# Mutating a minibinder against 2-amino-4-hydroxy-6-hydroxymethyldihydropteridine pyrophosphokinase

Bacterial target sequence: MTEVFIAIGSNLSDPLGQARRAVAALARLPGSVLVQASSFYSSRPMGPADQPDYVNAVARLNTRLTPLALLDQLQSIELEQGRVRKDERWGPRTLDLDLLLFGDQIIRHERLIVPHYGMKEREFVLLPLAEIAPALVLPCGTPLAELVARCPHNDLAIIAPGADEQEPL

Starting binder: NELKEIKKEILEIEMKLYEEKMKIVRKEIRSIIAKSKEEDDEYQKILYYLQKILKDTRFRYQDVKEEYEELEKQ

None of these binders was made or tested, so all structures and binding effects are predictions.

## p.Lys45Arg and p.Arg58Ser

The starting binder was the first reference. In its second helix, Lys45 lay against target Tyr117, while Arg58 paired with target Asp72 and hydrogen-bonded to Gln75. With both mutations, predicted binding was about the same, so the reference stayed. Arg45 still met Tyr117, and Ser58 made no lasting contact. Arg58 had also sat near target Arg111, so repulsion may have offset its attractions.

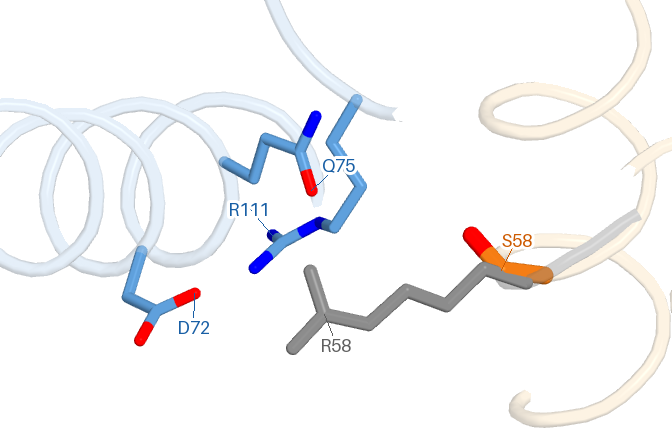
p.Arg58Ser (old side chain gray, new orange) with target Asp72, Gln75 and Arg111 (blue). Each close-up shows one of several predicted models, with close polar atoms joined by dashes; the description keeps to bonds found in a majority of the models.

## p.Arg26Met and p.Glu38Asp

First-helix Arg26 formed a salt bridge with target Glu110, and loop residue Glu38 touched target Ile106. The mutant was predicted to be roughly affinity-neutral and was not kept. Met26 retained only packing against Glu110. Asp38 paired with target Arg108, but binder Ser36 lost its backbone hydrogen bond there, so gains and losses probably cancelled.

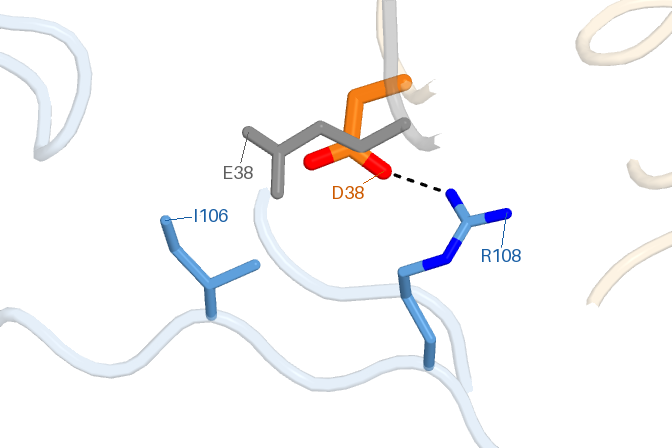
p.Glu38Asp with target Ile106 and Arg108.

## p.Ile29Tyr and p.Lys55Gln

First-helix Ile29 rested on target Glu110, and second-helix Lys55 bridged target Glu78 and Asp96. This mutant fell far below the reference in the prediction. It could not be placed reliably on the target, leaving no contacts to interpret. Removing a positive charge between two carboxylates was one plausible cause.

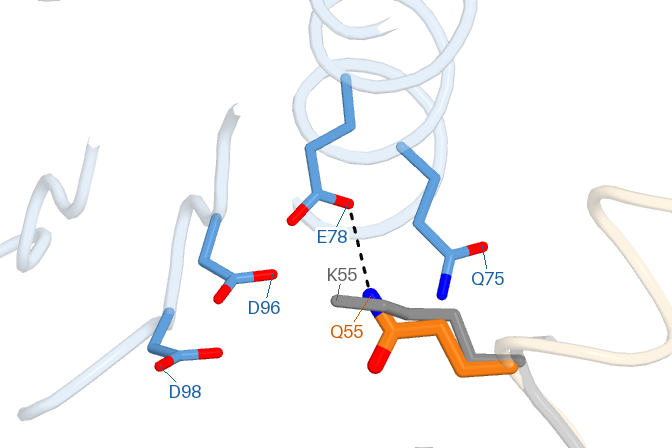
p.Lys55Gln with target Gln75, Glu78, Asp96 and Asp98.

## p.Lys55Gln and p.Phe59Ser

One turn beyond Lys55 and its acidic partners, Phe59 covered target Gln75, Glu78, Leu79 and Arg93. These mutations greatly weakened predicted binding. Gln55 hydrogen-bonded to Gln75 and Glu78, while Ser59 reached only Leu79. Lost charge pairing and lost buried surface could both have contributed.

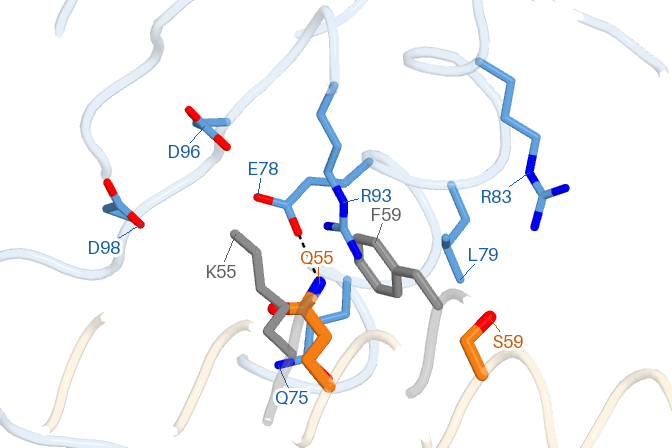
p.Lys55Gln and p.Phe59Ser with target Gln75, Glu78, Leu79, Arg93 and Asp96.

## p.Lys55Arg and p.Arg58Pro

Lys55 had engaged target Glu78 and Asp96, and Arg58 had engaged Asp72 and Gln75. Once both were replaced, the modelled binder became weaker. Arg55 added a salt bridge to target Asp98 but approached the positive Arg93. Pro58 had no stable partner, and binder Phe59 slipped off Gln75 and Glu78. Since serine had been tolerated at 58, helix distortion by proline was a likely factor.

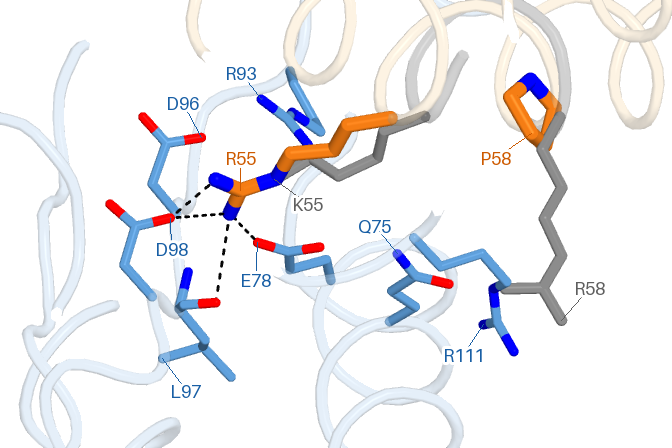
p.Lys55Arg and p.Arg58Pro with target Gln75, Glu78, Arg93, Asp96 and Asp98.

## p.Lys45Arg and p.Glu67Tyr

Lys45 touched target Tyr117, and Glu67, late in the second helix, paired with target Arg89. Predicted affinity hardly changed, and the reference stood. Arg45 kept its contact, while Tyr67 lay against target Glu88 and Arg89 and hydrogen-bonded to Glu88, perhaps making up for the salt bridge.

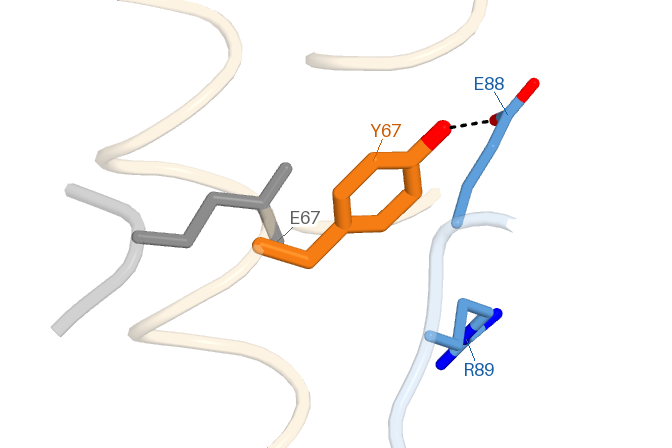
p.Glu67Tyr with target Glu88 and Arg89.

## p.Glu38Pro and p.Gln62Glu

Loop residue Glu38 touched target Ile106, and second-helix Gln62 touched target Leu79. This mutant outperformed the reference in predicted binding and replaced it, carrying both mutations forward. Pro38 contacted Ile106 and Arg108, while Glu62 stayed on Leu79. Proline may have stiffened the loop, and the extra carboxylate may have suited the target's nearby arginines, but neither effect was isolated.

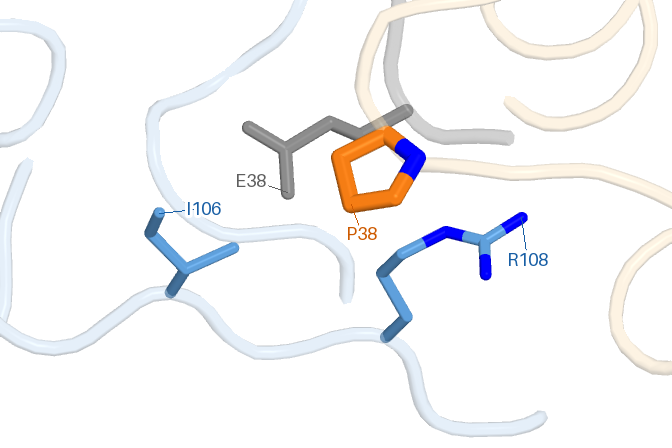
p.Glu38Pro with target Ile106 and Arg108.

## p.Arg30Gln and p.Asp63Gln

First-helix Arg30 paired with target Glu110. Second-helix Asp63 bridged target Arg83 and Arg93 and touched Trp90. The mutations rendered the modelled binder much less potent. Gln30 managed a hydrogen bond to Glu110, and Gln63 lay against target Leu79 and Arg89. Neutral amides apparently could not replace charge pairing at both sites at once.

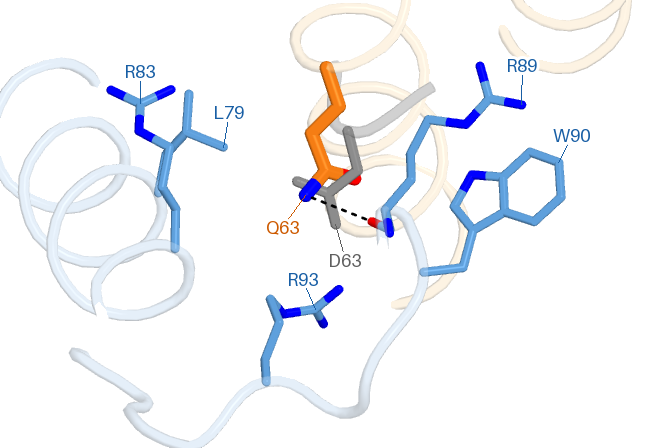
p.Asp63Gln with target Leu79, Arg83, Arg89, Trp90 and Arg93.

## p.Arg30Tyr and p.Phe59Leu

Arg30 had its salt bridge to target Glu110, and Phe59 spanned target Gln75, Glu78, Leu79 and Arg93. With these replaced, predicted binding weakened. Tyr30 found no lasting partner, binder Arg26 also lost its salt bridge to Glu110, and Leu59 no longer reached Glu78. Either the lost charge pairs or the smaller hydrophobic side chain could have been responsible.

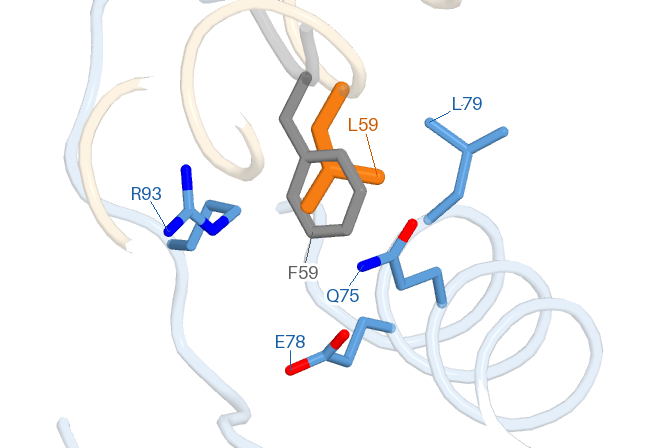
p.Phe59Leu with target Gln75, Glu78, Leu79 and Arg93.

## p.Arg26Tyr and p.Val64Phe

Arg26 paired with target Glu110, whereas second-helix Val64 only grazed target Arg89. The combination was predicted to reduce affinity. Tyr26 lay against Glu110 and Arg111, Phe64 remained peripheral, and binder Pro38 left target Ile106. Methionine had given up the same salt bridge without a net cost, so the added bulk may have mattered, though the contacts did not settle it.

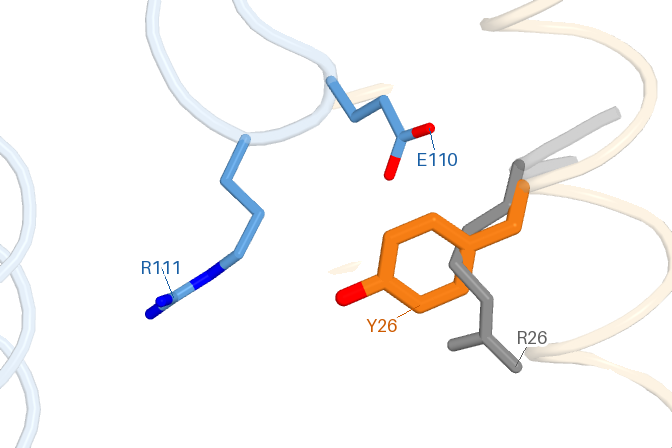
p.Arg26Tyr with target Glu110 and Arg111.

## p.Phe59Met and p.Asp63Glu

Phe59 covered the target patch around Leu79, and Asp63 bridged target Arg83 and Arg93. The mutant bound less well than the reference in the model. Met59 lost Leu79, while Glu63 touched Leu79 and kept Arg83 but lost Arg93 and Trp90. Even conservative swaps seemed to spoil the fit here.

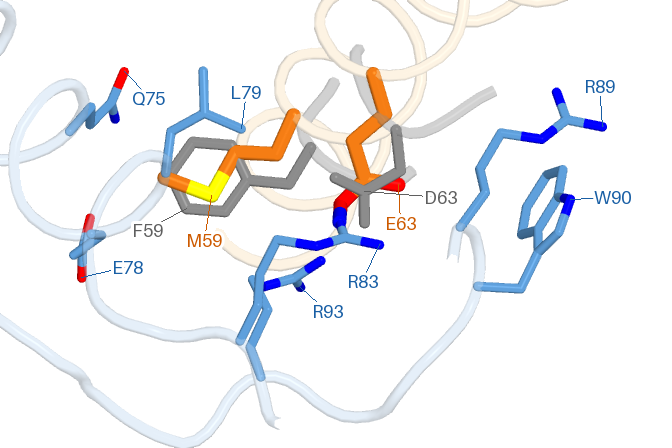
p.Phe59Met and p.Asp63Glu with target Leu79, Arg83, Trp90 and Arg93.

## p.Asp41Glu and p.Lys55Gln

Second-helix Asp41 brushed target Tyr117, and Lys55 in this reference paired with target Glu78. The mutations sharply lowered predicted affinity. Glu41 stayed marginal, Gln55 offered Glu78 only a hydrogen bond, and binder Tyr48 lost its bond to target Arg122. Gln55 had now fared very poorly with three different partners, strongly suggesting that the charge mattered.

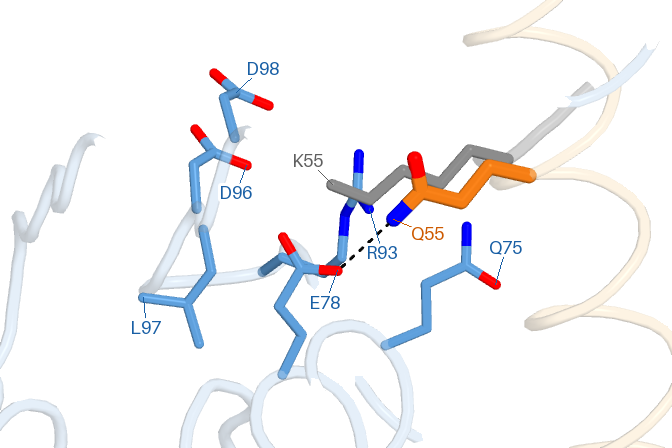
p.Lys55Gln with target Glu78, Asp96 and Asp98.

## p.Leu54Tyr and p.Phe59Ala

Second-helix Leu54 had little contact with target Glu110, while Phe59 sat on target Gln75, Glu78, Leu79 and Arg93. After both mutations, the binder was expected to bind more weakly. Tyr54 held no contact, and Ala59 just skimmed Leu79 and Arg93. A methyl group probably left too much of the patch uncovered.

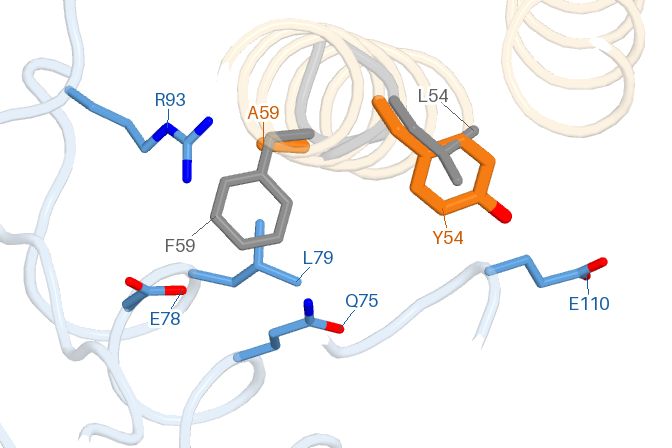
p.Leu54Tyr and p.Phe59Ala with target Leu79, Arg93 and Glu110.

## p.Glu14Thr and p.Phe59His

First-helix Glu14 paired with target Arg89, and Phe59 occupied the patch around target Leu79. The predicted effect was a large loss of affinity. Thr14 lost touch with the target, and His59 kept only Glu78 and Arg93. The smaller, polar ring probably suited Leu79 poorly, although the missing salt bridge could have shared the blame.

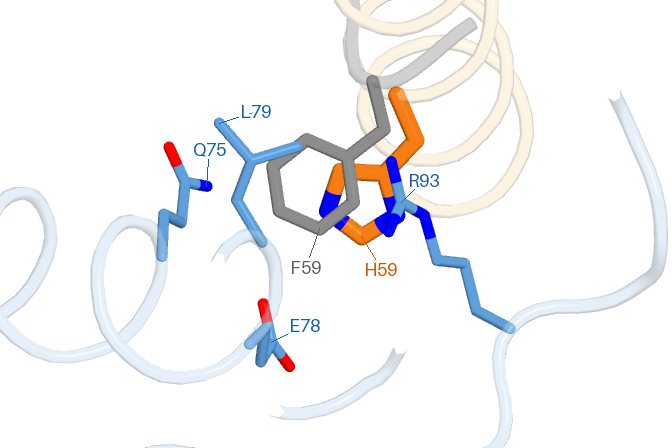
p.Phe59His with target Gln75, Glu78, Leu79 and Arg93.

## p.Arg58Tyr and p.Lys73Ala

In this reference Arg58 only grazed target Gln75, and Lys73, near the binder's C-terminus, had no stable partner. The mutant surpassed the reference in predicted binding and took its place. Tyr58 settled against target Leu79, binder Lys55 gained target Asp98, and binder Asp41 moved against target Tyr117. Ala73 made no contact, so extra aromatic cover on Leu79 was the likelier cause, though it was not tried alone.

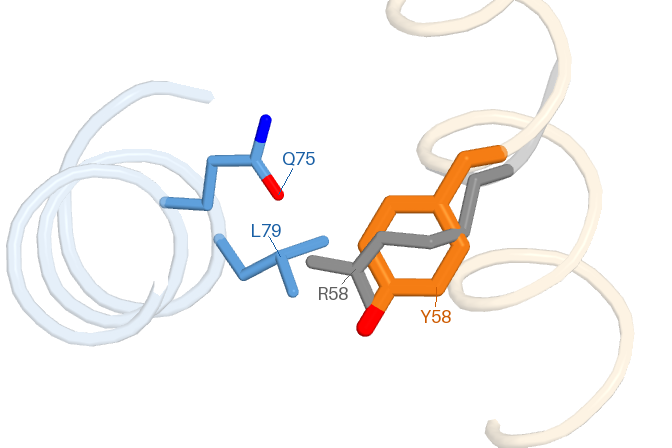
p.Arg58Tyr with target Gln75 and Leu79.

## p.Leu11Gln and p.Ile29Tyr

In the first helix, Leu11 brushed target Arg89 and Ile29 rested on target Glu110. These mutations made the modelled binder less potent, so they were dropped. Gln11 held no contact. Tyr29 touched target His109 and Glu110 and hydrogen-bonded to the His109 backbone, but binder Ile33 lost His109 and binder Gln44 lost its bond to target Arg108. The larger ring may have displaced its neighbours.

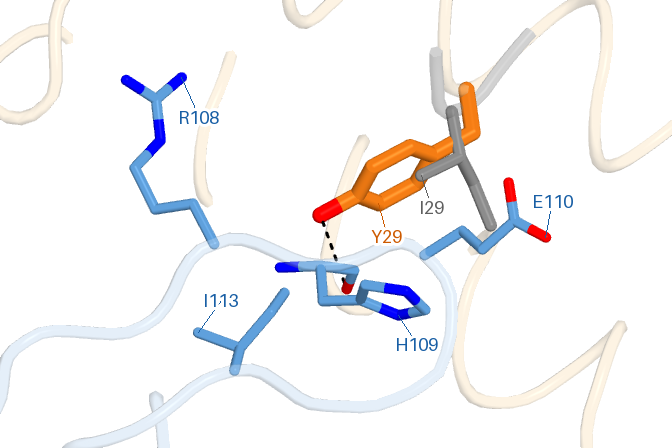
p.Ile29Tyr with target Arg108, His109, Glu110 and Ile113.

## The final binder and what the target wants

The best design carried p.Glu38Pro, p.Arg58Tyr, p.Gln62Glu and p.Lys73Ala. Its predicted binding was far better than the starting binder's, with a confidently modelled interface.

Final binder: NELKEIKKEILEIEMKLYEEKMKIVRKEIRSIIAKSKPEDDEYQKILYYLQKILKDTYFRYEDVKEEYEELEAQ

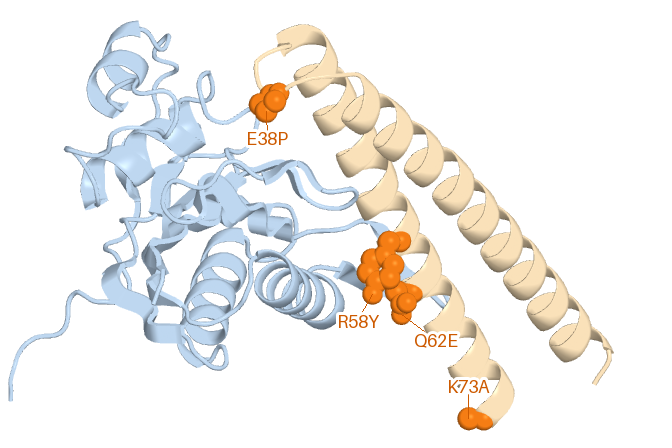
The final complex, with the target pale blue, the binder pale orange and the changed side chains as orange spheres.

The predictions favored a second helix with Lys55 facing target Glu78 and Asp98, Phe59 and Tyr58 covering target Leu79, and a short carboxylate, Asp63, between target Arg83 and Arg93. Binder Tyr48, against target His116 and Tyr117, and Gln51, bonded to the target backbone around Glu110, also carried the interface but were never varied.

Elsewhere, the models favored Arg30 and a compact Ile29 at target Glu110, and loop Pro38 against target Ile106 and Arg108. Binder positions 45 and 67 appeared more tolerant.

The changes to avoid, judging from these paired mutations, were neutralizing binder position 55 or 63, replacing Phe59 with anything smaller or more polar, putting proline in mid-helix, and adding tyrosine at 26, 29 or 30.